# Shaping a nanobody against endonuclease III

The starting design is a 121-residue nanobody modelled against endonuclease III from a Chloroflexota bacterium.

Target sequence: MPRKTELSQRVRATDKILVRVFGNPQLQGGDPVEALVGCILSQATTDAQSDAAYDALIAKYPTWGKLRDARVTDIARVIRASGLANDKARYIKHALQFIERERGKINLDFLNAMGTADARKWLMQMQGVGPKTASIVLLFAQKRPVFPVDTHVHRVTRRLGWISEKTSAEQAHELLEAQIPPKRYYALHVNLIRLGREICRAQNPRCAICPLKDLCAYFQRTQ

Starting nanobody: QVQLQESGGGLVQAGGSLRLSCAASGRTPHGSMVGWFRQAPGTEREFVAAIIRKGNIIYYADSVKGRFTISIDKAKNTVYLQMNSLKPEDTAVYYCAASEKDTGLGEYDYWGQGTQVTVSS

The predicted pose of the binder on its target:
Amino acid sequence: MPRKTELSQRVRATDKILVRVFGNPQLQGGDPVEALVGCILSQATTDAQSDAAYDALIAKYPTWGKLRDARVTDIARVIRASGLANDKARYIKHALQFIERERGKINLDFLNAMGTADARKWLMQMQGVGPKTASIVLLFAQKRPVFPVDTHVHRVTRRLGWISEKTSAEQAHELLEAQIPPKRYYALHVNLIRLGREICRAQNPRCAICPLKDLCAYFQRTQ
Amino acid sequence: QVQLQESGGGLVQAGGSLRLSCAASGRTPHGSMVGWFRQAPGTEREFVAAIIRKGNIIYYADSVKGRFTISIDKAKNTVYLQMNSLKPEDTAVYYCAASEKDTGLGEYDYWGQGTQVTVSS
């Protein structure tokens, strides 16, 4: 019995339902440096706090060059709303300096000429850039077929029964990529995060209004 | 707190193109979204397209997919709607709308005054 076939059917059914509820988001792509900085700011904090920190950062330092040249202590003060401001400030400044040192300018478009594994490895040379951050940059800025697993995606896919309760976020990355059609990685990733933020919350999940009740192992277990 | 000004409407023949602009006064948050809506006389306002500033996440109504392109110039705080292959059915007042946070296809907090687009056959 191929479990992948049955899981793939549930993945497709879930994707259709989430498209009806949240829409079918399309990826325009973007500046990989913006994606990198935004992802560092989002670590261990809320969307509201990381968005506020990003706004403050760009308002004070409107170019990457100005941000690279700023003192770590000044950057940390600007991004205080994000939490972990000292570490994040060091990671951001180091990342911008590293990119310029390696490439001559603060630009990551050269990654387009690399295979996905090599591009991920290159990005991970930077302090504060792990596999998840690298995958987010590759997916959102460069449209590469990778499926990032953040805390929302990890929780929701475990509750839906797509991965086991013991599967780590790192292990889930590979398992979920095998079950999801690559053309659906982006839209499903975005919609799973929306579900996790608004409905399938870590605390007090709103299962009564969840559109996936009939497909959800967690809901069926808690009846 | 955010003011929106649409421009770029006008009269165009079927098959033609127009580009609408939505300039926002003041700064819009990183997580904000901007949408385009339209309303023909005697109809309800309908969704056309939206862009979420963070991540450049884009949505289109099925009726305009492939013909319209939404984009953002973050430095100018301006969102554009490039409308190609226009049809008489696209005739409407086009409204720009914004929310300070990502609401998906939900409600928008701020609305512009609208710009007329007329597509002649």

Numbering is sequential along each chain. The nanobody's CDR2 lies along the target's loop from Gly23 to Gly29. His30 in CDR1 rests against the target's Asp51 and Tyr54, while Asp102 in CDR3 forms salt bridges with the target's Arg194 and Arg197.

Nobody has measured binding here: all structures and outcomes are computed predictions. Each design mutates the parent sequence, meaning the best nanobody so far.

## 1. Positions 31, 55 and 102

Is it worth mutating glycine 31 to arginine, glycine 55 to phenylalanine and aspartate 102 to tryptophan? No, predicted binding is worse, with no reliable placement on the target. Two glycines at the interface edge become bulky, and the charge that paired with the target's arginines disappears. The mutations cannot be judged separately.

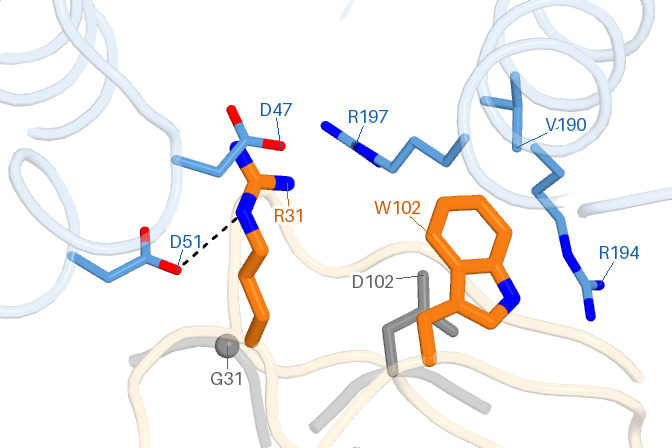
Aspartate 102 to tryptophan and glycine 31 to arginine near the target's Asp51, Arg194 and Arg197, with old side chains gray, new ones orange and target residues blue. In every panel, a dashed line is a polar contact in that particular model; the text follows the consensus of the predictions, so the two can differ.

## 2. Positions 31, 52 and 59

If we swap glycine 31 to serine, isoleucine 52 to valine and tyrosine 59 to valine, does the hold change? Yes, it is predicted to weaken, and the pose becomes uncertain. Tyr59 lay against the target's Gly23, Asn24 and Pro25 and hydrogen-bonded to its Arg194. Valine lacks both the ring and the hydroxyl, a plausible cause.

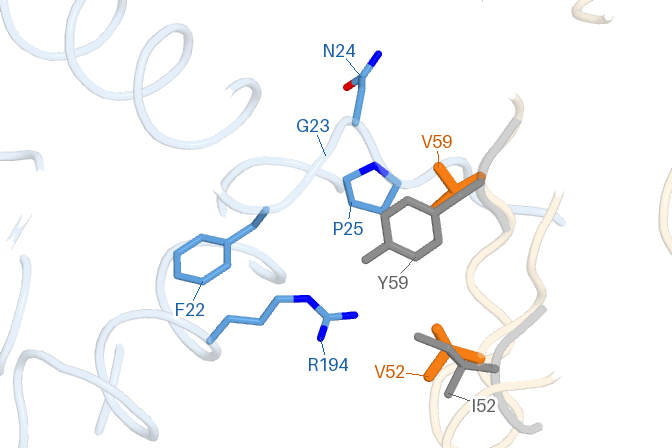
Tyrosine 59 and isoleucine 52 to valine, overlaid on the parent pose near the target's Pro25 and Arg194.

## 3. Positions 27 and 28

Should we expect better or worse binding from arginine 27 to tyrosine with threonine 28 to asparagine? Far worse, in the prediction, and no dependable pose emerges. These CDR1 residues only grazed the target's Ala59 and Asp55, so their contacts do not explain the drop.

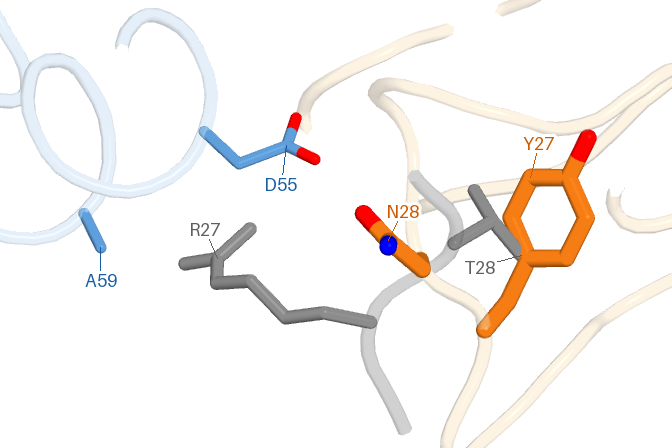
Threonine 28 to asparagine and arginine 27 to tyrosine, overlaid on the parent pose near the target's Asp55 and Ala59.

## 4. Positions 58 and 59

Do isoleucine 58 to leucine and tyrosine 59 to lysine enhance binding? No, predicted binding falls sharply, leaving the placement unresolved. Leucine could still make Ile58's backbone hydrogen bond to the target's Gln26. Lysine seems the likelier problem, replacing a packed ring with positive charge near the target's Arg194.

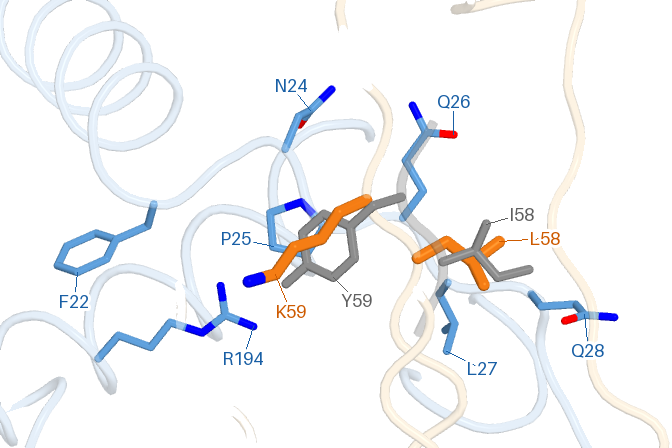
Tyrosine 59 to lysine and isoleucine 58 to leucine near the target's Pro25, Gln26 and Arg194.

## 5. Positions 51 and 104

Is a design with isoleucine 51 to threonine and glycine 104 to histidine worth synthesizing? No, it is predicted to bind worse, and its pose is unreliable. Ile51 only brushed the target's Gln28, and Gly104 its Arg194. Histidine may crowd that arginine, or threonine may disturb the nanobody's own packing.

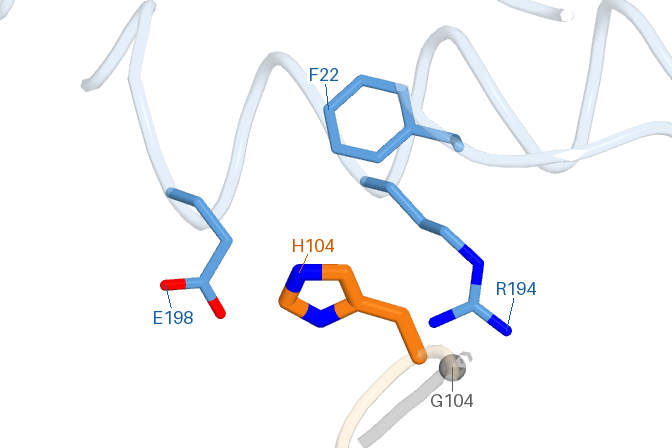
Glycine 104 to histidine near the target's Phe22, Arg194 and Glu198.

## 6. Positions 27, 55 and 57

If we introduce arginine 27 to tyrosine, glycine 55 to alanine and isoleucine 57 to valine, should we expect improvement? No, expect no meaningful change. Tyr27 gains a hydrogen bond to the target's Asp55, and Ala55 reaches its Phe140. Position 57 trades the target's Val190 for Tyr186, while the nanobody's Tyr60 leaves the target's Gln26. Gains and losses may cancel, and the starting design remains the parent sequence.

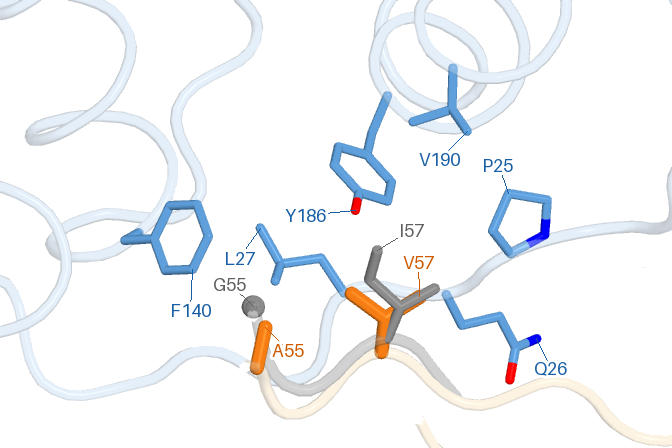
Isoleucine 57 to valine and glycine 55 to alanine near the target's Phe140, Tyr186 and Val190.

## 7. Positions 30, 55 and 58

Are histidine 30 to tyrosine, glycine 55 to tyrosine and isoleucine 58 to alanine worth pursuing? Yes, predicted binding improves, and all three enter the parent sequence.

Tyr30 keeps histidine's contacts and adds packing and a hydrogen bond with the target's Glu34. Tyr55 settles against the target's Ala35 and Phe140, hydrophobic surface that glycine could not reach. Ala58 retains the backbone bond to the target's Gln26, and the nanobody's Tyr60 and Ile70 gain hydrogen bonds to the target's Gln28. The credit belongs to the combination.

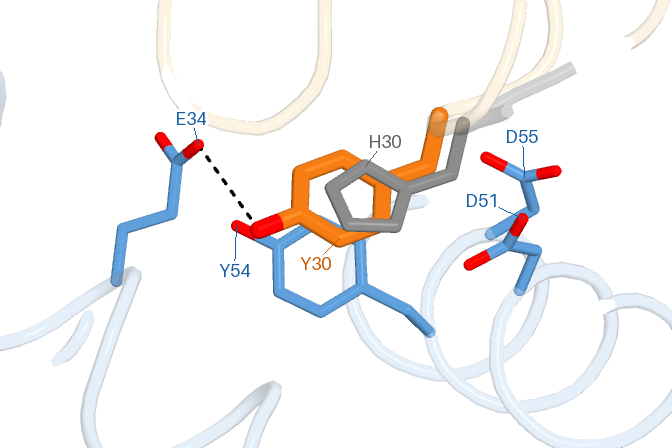
Histidine 30 to tyrosine among the target's Glu34, Asp51, Tyr54 and Asp55.

## 8. Positions 30, 53 and 54

Does the hold change with tyrosine 30 to histidine, arginine 53 to asparagine and lysine 54 to asparagine? Yes, it is predicted to weaken greatly, with no trustworthy pose. Lys54 formed a salt bridge with the target's Asp51, and both Tyr30 and Arg53 met its Glu34. Removing two positive charges probably suits this acidic patch poorly.

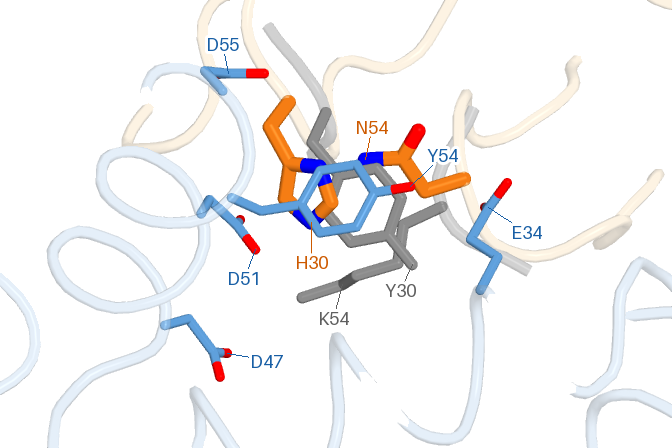
Tyrosine 30 to histidine and lysine 54 to asparagine, overlaid on the parent pose near the target's Glu34 and Asp51.

## 9. Positions 27 and 59

Is a design with arginine 27 to tyrosine and tyrosine 59 to valine expected to bind better or worse? Much worse, by prediction, and the placement is uncertain. Tyr27 was tolerated in design 6, so suspicion falls on losing Tyr59's ring against the target loop and its bond to the target's Arg194.

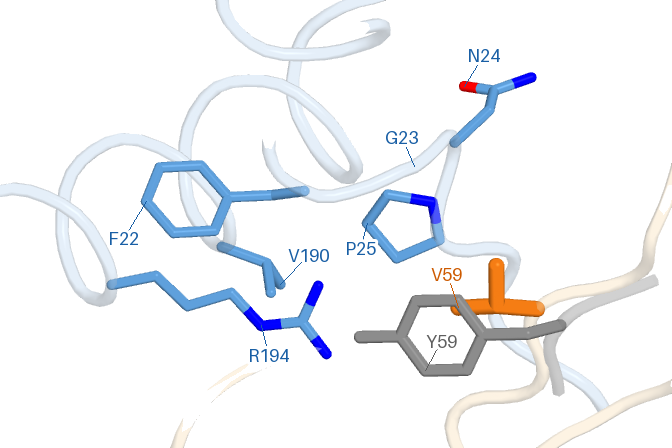
Tyrosine 59 to valine near the target's Gly23, Asn24, Pro25 and Arg194.

## 10. Positions 58 and 59

Do alanine 58 to proline and tyrosine 59 to proline enhance binding? No, predicted binding drops steeply, and no convincing pose remains. Proline lacks a backbone amide hydrogen and restricts the chain, which could break position 58's pairing with the target's Gln26. Tyr59's ring is lost too.

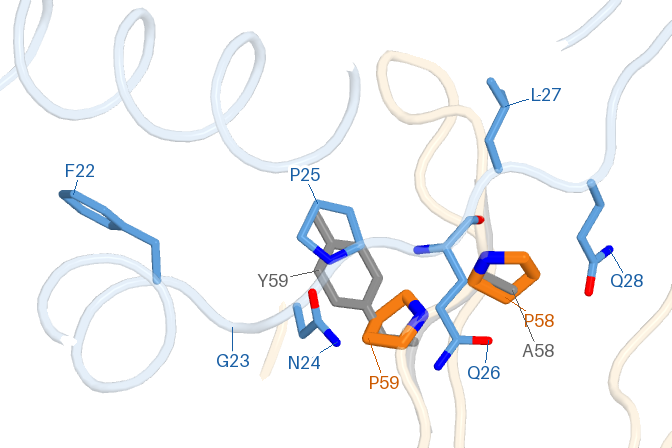
Tyrosine 59 and alanine 58 to proline, overlaid on the parent pose along the target's Phe22 to Gln28.

## 11. Positions 28 and 52

For tighter binding, are threonine 28 to isoleucine and isoleucine 52 to valine worth synthesizing? Yes, the prediction improves, and both join the parent sequence. The old residues skimmed the target's Asp55 and Arg194, and neither new one makes steady contact. However, the nanobody's Arg53 gains a salt bridge with the target's Glu34, so the benefit may come indirectly from loop positioning.

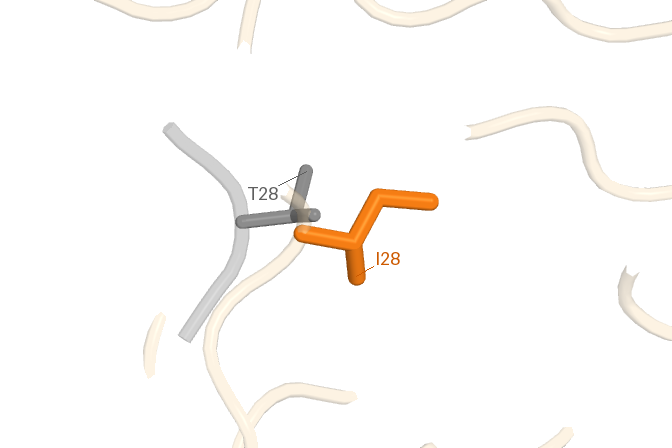
Threonine 28 to isoleucine, with no target residue close enough to draw.

## 12. Positions 30, 55 and 100

Should we expect improvement from tyrosine 30 to histidine, tyrosine 55 to asparagine and glutamate 100 to aspartate? No, expect a decline. His30 no longer reaches the target's Glu34, and Arg53 loses its salt bridge there. Asn55 gives up the tyrosine's packing on the target's Ala35, Ile136 and Phe140. Position 100 makes no steady contact either way, so the lost tyrosines probably matter most.

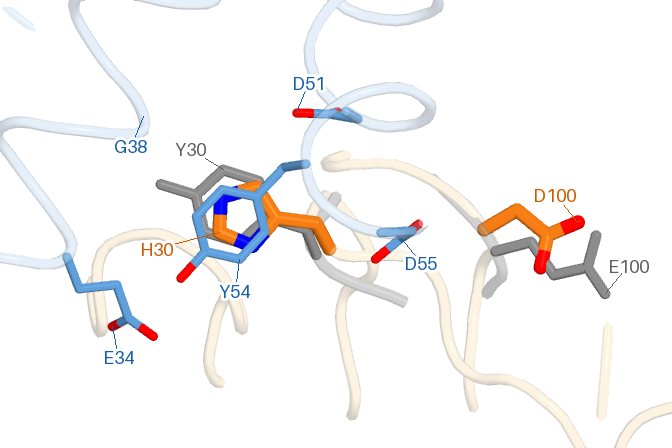
Tyrosine 30 to histidine and glutamate 100 to aspartate, with the target's Glu34, Asp51 and Tyr54.

## 13. Positions 29, 56 and 102

Is it worth pursuing proline 29 to serine, asparagine 56 to tyrosine and aspartate 102 to tryptophan? Yes, predicted binding is better, and this becomes the parent sequence. Ser29, like proline, stays peripheral. Asn56 hydrogen-bonded to the target's Gly29 backbone. Tyr56 instead pairs backbones with the target's Gln28, covers its Gly29 and Gly30, and hydrogen-bonds to its Glu34.

Trp102 exchanges a salt bridge for packing on the target's Val190, Ile193, Arg194 and Arg197. Arginine's long side chain offers good surface for an aromatic ring. The same mutation appeared in design 1, so its companions or the parent sequence seem to matter.

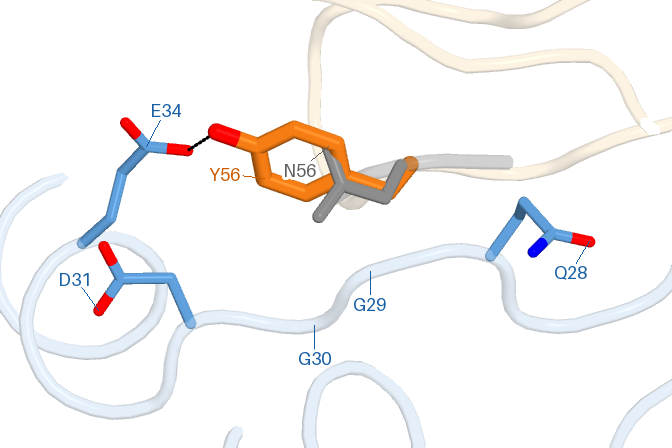
Asparagine 56 to tyrosine beside the target's Gln28, Gly29, Gly30 and Glu34.

## 14. Positions 99 and 103

If we swap serine 99 to alanine and threonine 103 to glycine, does the hold change? Yes, it is predicted to strengthen, and the parent sequence takes both mutations. Position 99 makes no steady target contact. Position 103 loses its backbone hydrogen bond to the target's Arg194, but neighboring Gly104 now bonds to that residue, and Leu105 reaches the target's Ile199. Glycine's flexibility may let CDR3 settle closer.

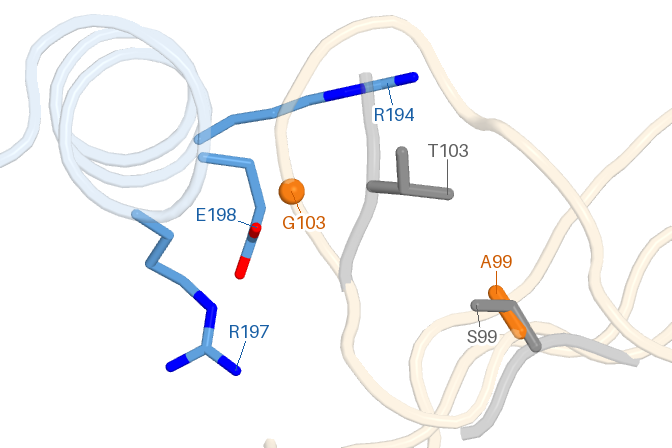
Threonine 103 to glycine and serine 99 to alanine, with the target's Arg194, Arg197 and Glu198.

## 15. Positions 31, 56 and 101

Is a design with glycine 31 to lysine, tyrosine 56 to leucine and lysine 101 to arginine expected to bind better or worse? Far worse, according to the prediction, with no dependable placement. Lys31 could bring positive charge near the target's Arg197, and leucine lacks the flat ring that covered the target's Gly29 and Gly30. Arginine could in principle keep Lys101's salt bridge to the target's Glu198, making it a less likely cause.

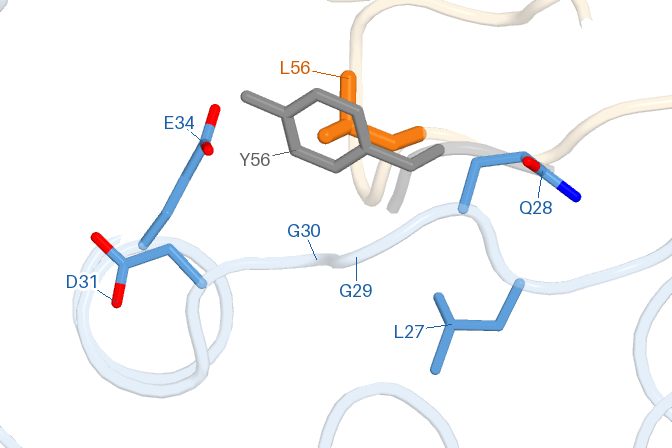
Tyrosine 56 to leucine beside the target's Gln28, Gly29, Gly30 and Glu34.

## What this target wants

Design 14 is the best overall, predicted to bind far better than the start through a confidently modelled interface.

Final nanobody: QVQLQESGGGLVQAGGSLRLSCAASGRISYGSMVGWFRQAPGTEREFVAAIVRKYYIAYYADSVKGRFTISIDKAKNTVYLQMNSLKPEDTAVYYCAAAEKWGGLGEYDYWGQGTQVTVSS

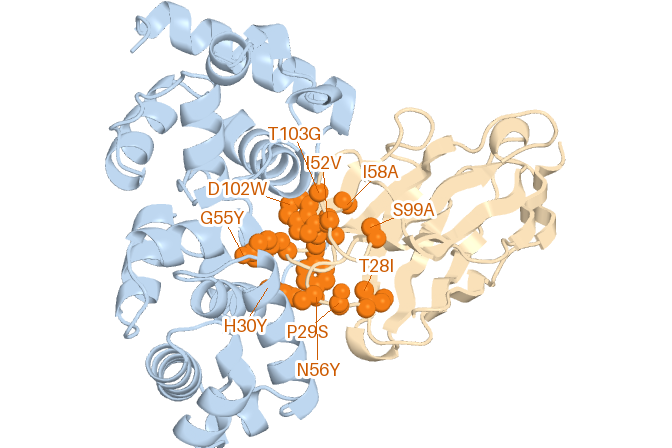
The final complex, with the target pale blue, the nanobody pale orange and side chains that differ from the start as orange spheres.

The predictions favor aromatic side chains across the nanobody's interface. Tyr30 covers the target's Glu34, Asp51 and Tyr54, Tyr55 meets its Phe140, Tyr56 lies over its loop glycines, and Trp102 packs on its Arg194 and Arg197. Tyr59 sits between the target's Pro25 and Arg194, and every design replacing it fares worse, although always alongside other mutations.

They also favor positive nanobody residues at 53, 54, 74 and 101, facing the target's acidic groups. Positions 56 and 58 need backbones free to pair with the target loop, and glycines at 103 and 104 appear to suit the close approach to the target's Arg194.

The predictions argue against prolines at nanobody positions 58 and 59, stripping positive charge from 53 and 54, and shrinking the interface tyrosines. Designs enlarging Gly31 or Gly104 also fare worse, though no single mutation is tested alone.